A histidine on one helix marked the binding site, lying between a pair of threonines and beside a stretch of greasy side chains. It belonged to the target, a response regulator from Telmatobacter sp. DSM 110680, and the binder was a nanobody.

Target: METKRPKVLVIDDEPTHADTLAMVLNISGFEAIAAHSATHGVDLAMQTAFDYLVTDVVMNGMNGIDAAIAIHRLLPNCRILLISGNNDTSPLLDAAIAQGHAFDILAKPVHPTVLLSYLRAPAGTIPE

Starting nanobody: EVQLVESGGGLVQAGGSLRLSCVASGIDIEDLVLAWYRQPPGNERDWVATIFQEETVYADSVKGRFTVSRDNAKNTLYLQMNSLEPEDTATYYCWDLDYEIWGQGTLVTVSS

Predicted structure:
């Protein structure tokens, strides 16, 4: 095996969802690790240089936007994607923009093919 | 109103085989990420297997004994369980990633 698999951190406090999404990424040409809390995800980002972060926004404790900000500081080249549920996340996104952070976001339900297309696209390329 | 309904559970002797079904309604299963979980009596729900497109991943405890397949025409996910052991006794659930919906479960009891 001579091709390096891009490393993906998945953060979601719903363990079944986080683990399954990581499995899908792992069978699809990525090296994915699931974290079941934002703090665990940030700890993993201190130990491993991830190429991508996929994180749910609304979580118990630290939210996904705060995790994304922390991980961006740790890993400036990490491409960050937020996953928004049925809850309104606009105030959290507005606060992040006011701090100078603009993250890509996908609304749930996120079909696996849409997620994979986004991750496979080169940075600065708009998928389809 | 996506629903998943499991069936096919029952009592089987150790060494036997059983096939579980999970019928989906309200959505086509072809594009879903689907998983089997099981909950042994008095224990937490454990992952068994996951299928996405043509790819399947199994827990180490069931590799070589369990096979997941789907029939898109019947909108049905299958779990073929061979060489059953008493430790396989559990309520088996199907689950989908997109909607995060669980089925009601079907009980499998493996007797010695």
């Amino acid at each position: 095996m001579e091709t390096k698999r891009p490393k993906v951190l998945v953060i979601d406090d719903e363990p079944t969802h986080a683990d399954t999404l990581a499995m899908v990424l792992n069978i699809s040409g990525f090296e994915a690790i699931a974290a079941h809390s934002a703090t665990h995800g940030v700890d993993l980002a201190m130990q491993t240089a991830f190429d991508y972060l996929v994180t749910d926004v609304v979580m118990n404790g630290m939210n996904g936007i705060d995790a994304a900000i922390a991980i961006h500081r740790l890993l400036p080249n990490c491409r960050i994607l937020l996953i928004s549920g049925n809850n309104d996340t606009s105030p959290l996104l507005d606060a992040a923009i006011a701090q100078g952070h603009a993250f890509d976001i996908l609304a749930k339900p996120v079909h696996p093919t849409v997620l994979l297309s986004y991750l496979r696209a080169p940075a600065g390329t708009i998928p389809e | 109103e996506v629903q998943l309904v499991e069936s096919g559970g029952g009592l089987v002797q150790a060494g036997g085989s059983l096939r579980l079904s999970c019928v989906a309604s309200g959505i086509d299963i072809e594009d879903l990420v689907l998983a089997w979980y099981r909950q042994p009596p008095g224990n937490e729900r454990d992952w068994v297997a996951t299928i996405f497109q043509e790819e399947t991943v199994y827990a180490d405890s069931v590799k070589g004994r369990f096979t997941v397949s789907r029939d898109n025409a019947k909108n049905t996910l299958y779990l073929q369980m061979n060489s059953l052991e008493p430790e396989d006794t559990a309520t088996y659930y199907c689950w989908d990633l997109d909607y995060e919906i669980w089925g009601q479960g079907t009980l499998v009891t493996v007797s010695s």

All structures were modelled, and each effect came from comparing predicted interfaces, with nothing measured. Residues are numbered sequentially along each chain, not by an antibody scheme. Swaps were always made in the binder, and the residues they touched were the target's.

## Leu97 to Ser

Leu97, in CDR3, lay against the target's His17, Thr20 and Leu21. With Ser there, the variant was a poorer predicted binder. Ser only grazed Pro112, and the binder's Trp95 lost His17. A small polar side chain probably left this helix face uncovered.

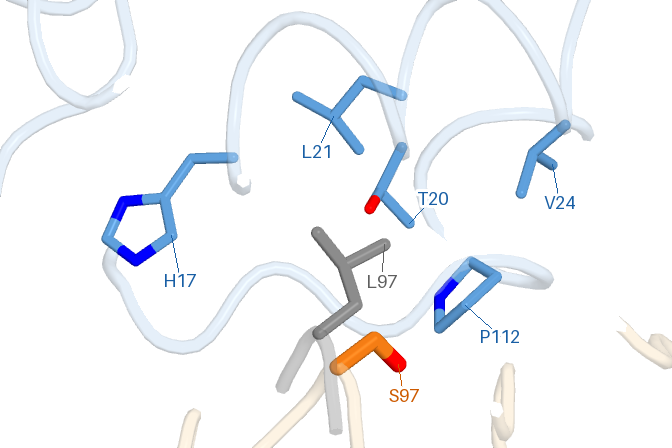
Leu97 to Ser near His17, Thr20 and Leu21, with the old side chain gray, the new one orange and target residues blue. Each close-up shows one of several predicted models, with close polar atoms joined by dashes; a bond that most other predictions lack is treated as absent in the text.

## Glu100 to Asp

Glu100, also in CDR3, rested on His17. The swap to Asp gave a better predicted binder, which became the running best. Asp kept the contact and added a hydrogen bond to His17, perhaps because the shorter chain placed its carboxylate more suitably.

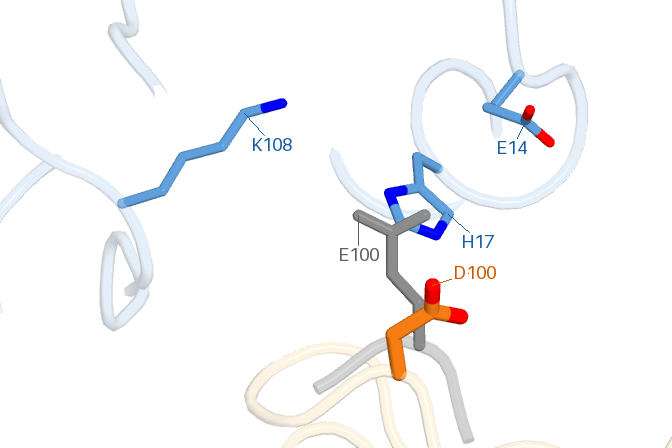
Glu100 to Asp, with Glu14, His17 and Lys108.

## Phe52 to Val

Phe52, in CDR2, covered a hydrophobic patch formed by Val24, Ile27, Pro112 and Leu116. Val made a poorer predicted binder. It held Val24 and Ile27 but seemed too short to reach the helix carrying Pro112 and Leu116.

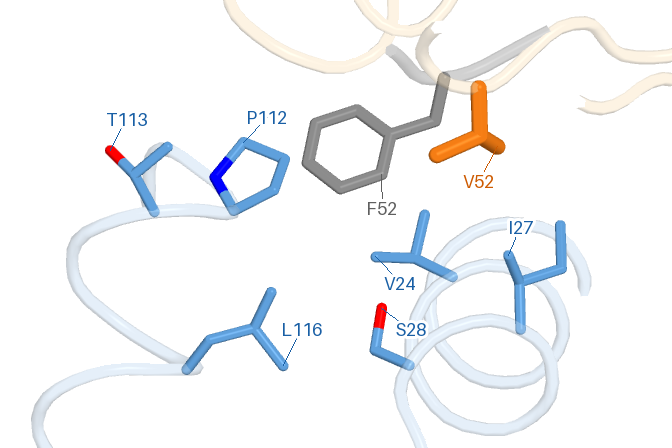
Phe52 to Val, with Val24, Ile27, Pro112 and Leu116.

## Asp98 to Leu

Asp98, in CDR3, was hydrogen-bonded to His111 in a target loop. The Leu variant was a better predicted binder and took over as the running best. Leu nestled against Pro109 and His111, suggesting that covering these rings was worth more than an exposed hydrogen bond.

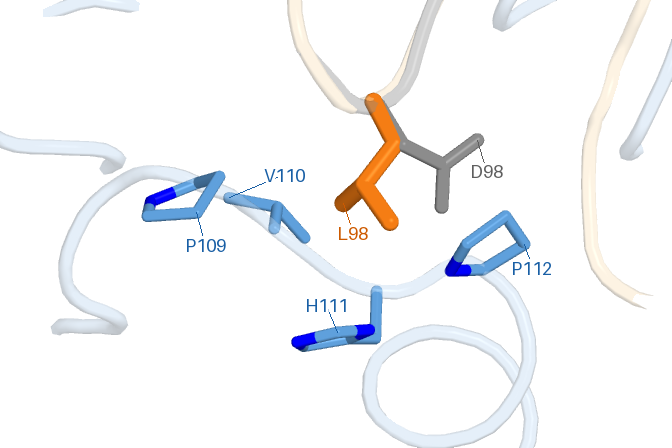
Asp98 to Leu, with the loop from Pro109 to Pro112.

## Phe52 to Ile

Ile was next to replace the ring spanning Val24, Ile27, Pro112 and Leu116. The result was a poorer predicted binder. Ile touched Met23, Val24 and Ile27 but missed Pro112 and Leu116, so hydrophobicity without reach appeared insufficient.

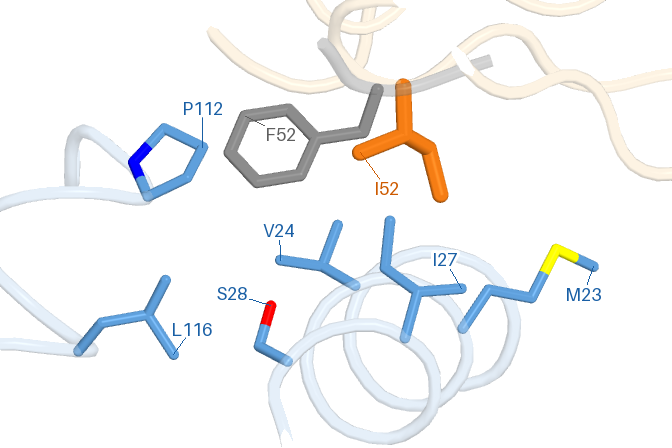
Phe52 to Ile, with Met23, Val24, Ile27, Pro112 and Leu116.

## Phe52 to Trp

Phe52, on that same patch, was enlarged to Trp. Predicted binding was about unchanged, and Phe stayed. Trp met Val24, Ile27 and Pro112 but not Leu116, while the binder's Val57 picked up Ile27. Either large ring could apparently bridge the helices.

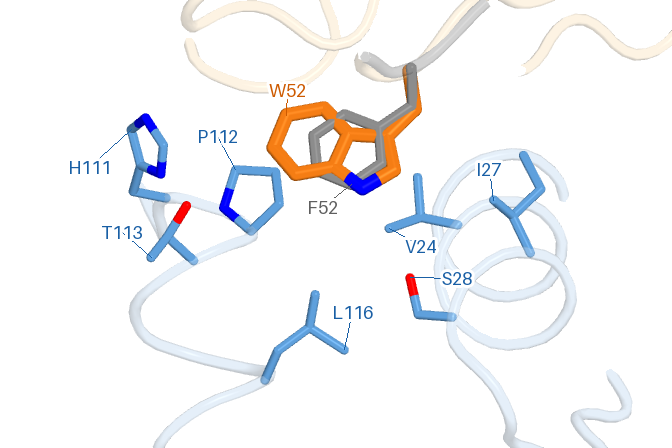
Phe52 to Trp, with Val24, Ile27, Pro112 and Leu116.

## Gln53 to Glu and Leu98 to Asp

Gln53, in CDR2, had no lasting contact with the target, while Leu98 touched Pro109 and His111. Swapping them to Glu and Asp produced a poorer predicted binder. Glu53 just brushed Thr113, and Asp98 regained the His111 hydrogen bond but left Pro109. Given the earlier comparison at position 98, losing Leu probably contributed, although the effect of Glu53 was not isolated.

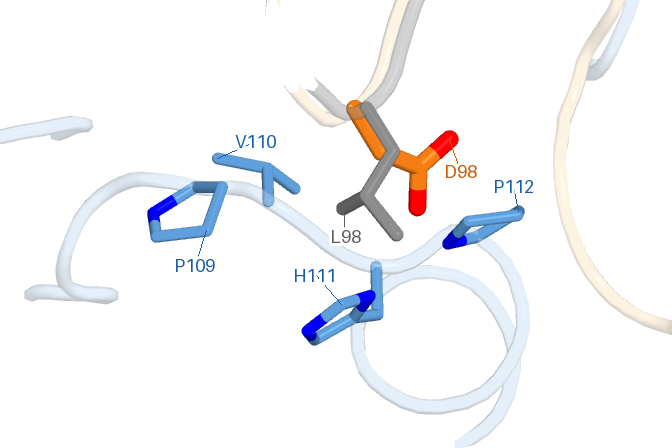
Leu98 to Asp, with Pro109 and His111.

## Trp95 to Gln

Trp95, at the base of CDR3, lay across Thr16, His17 and Thr20. The Gln variant was a far poorer predicted binder. It could not be placed reliably on the target, hinting that the broad ring helped seat the whole nanobody.

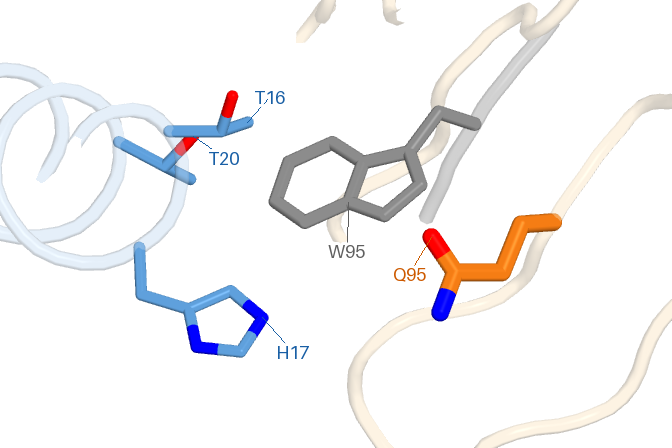
Trp95 to Gln, with Thr16, His17 and Thr20.

## Trp95 to Thr

The ring over Thr16, His17 and Thr20 was then swapped for Thr. This too was a far poorer predicted binder. Thr made no persistent contact, and the binder's Tyr37, Trp47 and Leu97 lost Thr16, Met23 and His17, respectively. New contacts formed elsewhere, including Val33 and Leu98 with Thr20, as though the nanobody had shifted without its anchor.

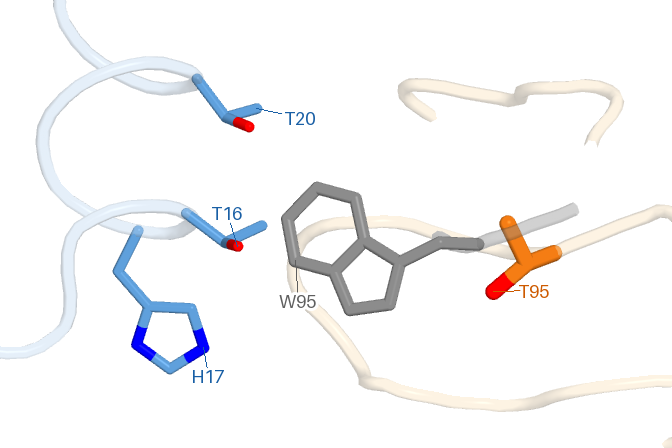
Trp95 to Thr, with Thr16, His17 and Thr20.

## Trp95 to Glu and Leu98 to Ile

Glu replaced Trp95 over Thr16, His17 and Thr20, and Ile replaced Leu98 beside Pro109 and His111. Together they gave a far poorer predicted binder. No dependable binding arrangement emerged. Losing Trp95 could have sufficed, judging from the single swaps, so little was learned about Ile98.

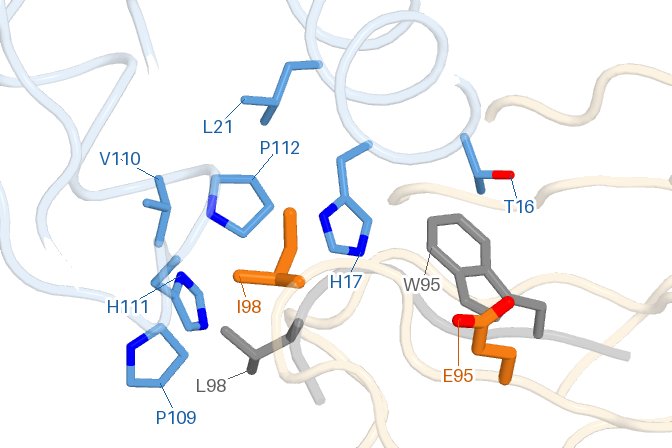
Trp95 to Glu and Leu98 to Ile, with Thr16, His17, Pro109 and His111.

## Phe52 to Val, with Leu98 present

Phe52 still spanned Val24, Ile27, Pro112 and Leu116 when Val was tried on the newer running best. Again the variant was a poorer predicted binder. Val reached only Val24 and Ile27, so Leu98 apparently did not relieve the need for a large side chain.

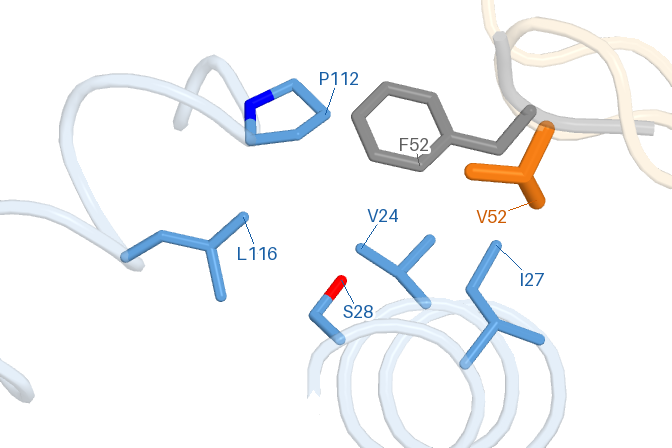
Phe52 to Val, with Val24, Ile27, Pro112 and Leu116.

## Leu98 to Trp and Asp100 to Val

Leu98 touched Pro109 and His111, and Asp100 lay on His17 and hydrogen-bonded to it. With Trp and Val in their places, the design was a far poorer predicted binder. Trp98 kept His111 but traded Pro109 for Pro112, and Val100 touched His17 without the bond. Excess bulk, the lost polar contact or both could have been responsible.

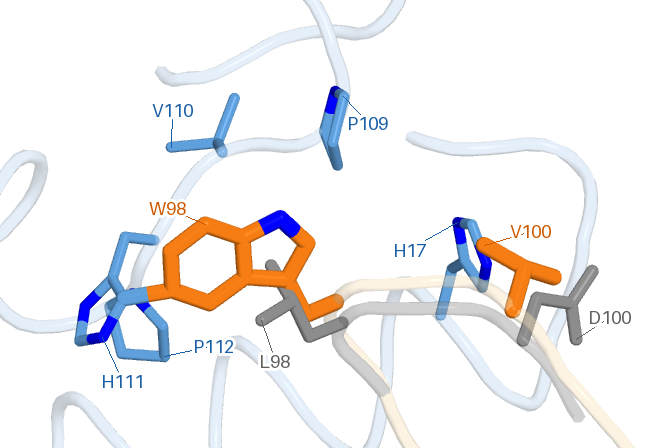
Leu98 to Trp and Asp100 to Val, with His17, Pro109, His111 and Pro112.

## Thr50 to Lys

Thr50, in CDR2, sat against Met23. Lys yielded a poorer predicted binder. It kept Met23 and added contact and a hydrogen bond with Thr20, while the binder's Val57 also reached Met23. These gains did not explain the result; partly burying a charge may have been costly.

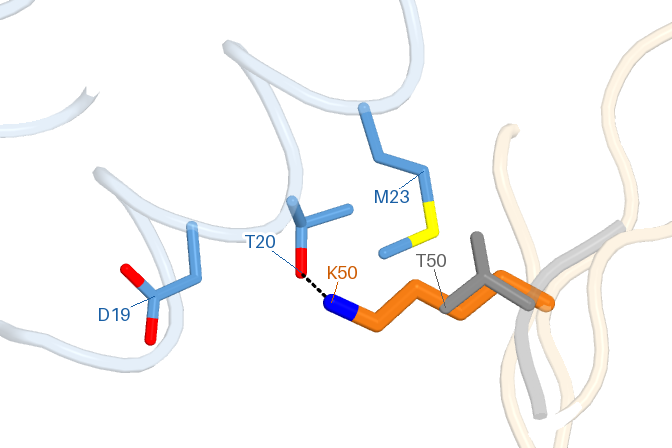
Thr50 to Lys, with Asp19, Thr20 and Met23.

## Phe52 to His

His, a smaller and more polar ring, replaced Phe52 over Val24, Ile27, Pro112 and Leu116. The variant was a far poorer predicted binder. His retained Val24 and Pro112 but lost Ile27 and Leu116. The patch seemed to require a large, greasy surface, and aromaticity alone did not supply it.

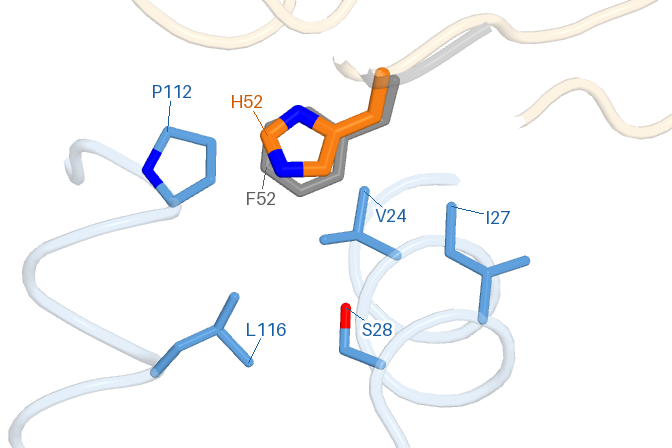
Phe52 to His, with Val24, Ile27, Pro112 and Leu116.

## Glu55 to Leu

Glu55, in CDR2, leaned on Ile27. Swapping it for Leu made a poorer predicted binder. Leu also touched Ile27, as now did the binder's Val57, but Phe52 lost that contact. The extra hydrophobic group may have displaced the ring from part of its patch.

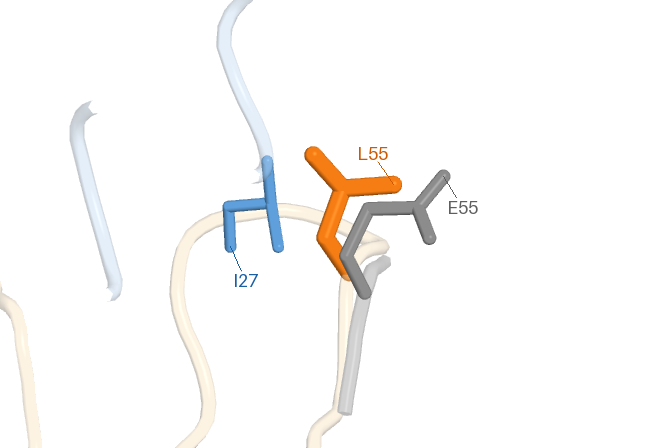
Glu55 to Leu, with Ile27.

## Phe52 to Trp and Leu97 to Phe

In the running best, Phe52 covered Val24, Ile27, Pro112 and Leu116, and Leu97 touched His17 and Thr20. Introducing Trp52 and Phe97 gave a better predicted binder, and both were carried forward. Trp52 exchanged Leu116 for Thr113, and Phe97 extended to Leu21. The binder's Val57 gained Ile27, while Asp100 lost its hydrogen bond to His17. Because Trp52 alone had been neutral, fuller coverage of the helix by Phe97 was the likelier cause, though the swaps may have acted together.

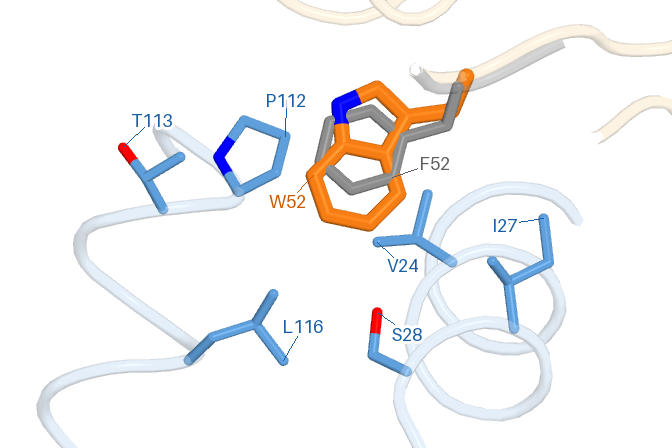
Phe52 to Trp, with Val24, Ile27, Pro112, Thr113 and Leu116.

## Trp95 to Arg

Trp95, still lying across Thr16, His17 and Thr20, was swapped for Arg. A far poorer predicted binder resulted. Arg hydrogen-bonded to Thr16 and His17 but left Thr20, and the binder's Phe97 moved from Leu21 to Thr16. Polar bonds apparently could not replace the broad ring.

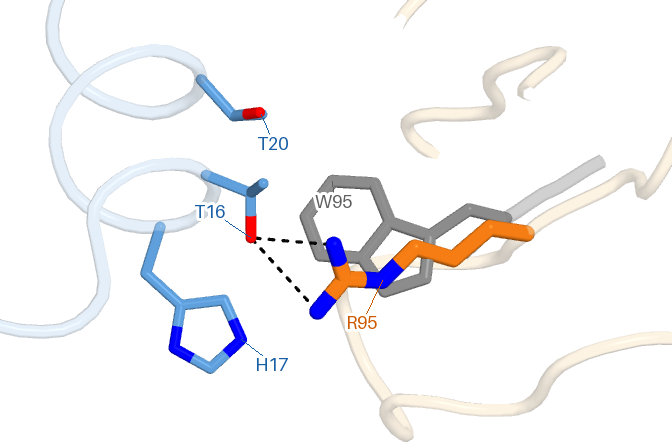
Trp95 to Arg, with Thr16, His17 and Thr20.

## The final design and the target's preferences

The best design overall carried Trp52, Phe97, Leu98 and Asp100. It was a far better predicted binder than the starting nanobody, and its interface was modelled with confidence.

Final nanobody: EVQLVESGGGLVQAGGSLRLSCVASGIDIEDLVLAWYRQPPGNERDWVATIWQEETVYADSVKGRFTVSRDNAKNTLYLQMNSLEPEDTATYYCWDFLYDIWGQGTLVTVSS

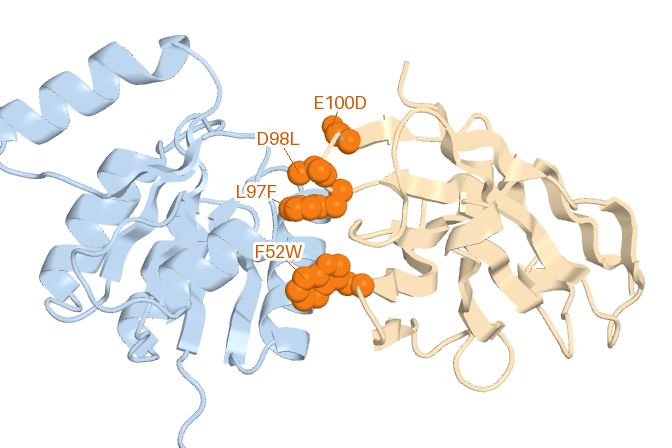
The final complex, with the target pale blue, the binder pale orange and the side chains that differ from the start as orange spheres.

The predictions favored broad, largely nonpolar coverage of the target's helices. Binder position 95 needed Trp over Thr16, His17 and Thr20, since every replacement was far poorer. Position 52 needed Phe or Trp to bridge Val24 and Ile27 to Pro112. Position 97 suited a large hydrophobic residue reaching Leu21, with Phe in the best design, and position 98 preferred Leu to Asp against Pro109 and His111. At position 100, Asp was favored over Glu beside His17, although it ended without its hydrogen bond and near the like charge of the target's Glu14. The binder's Val33, Tyr37, Trp47 and Val57 added contacts but were never varied.

The predictions argued against small or polar side chains at positions 52, 95 and 97, and against Lys at 50 or Leu at 55. Added hydrogen bonds were no guarantee of better predicted binding, particularly where they replaced close nonpolar contact.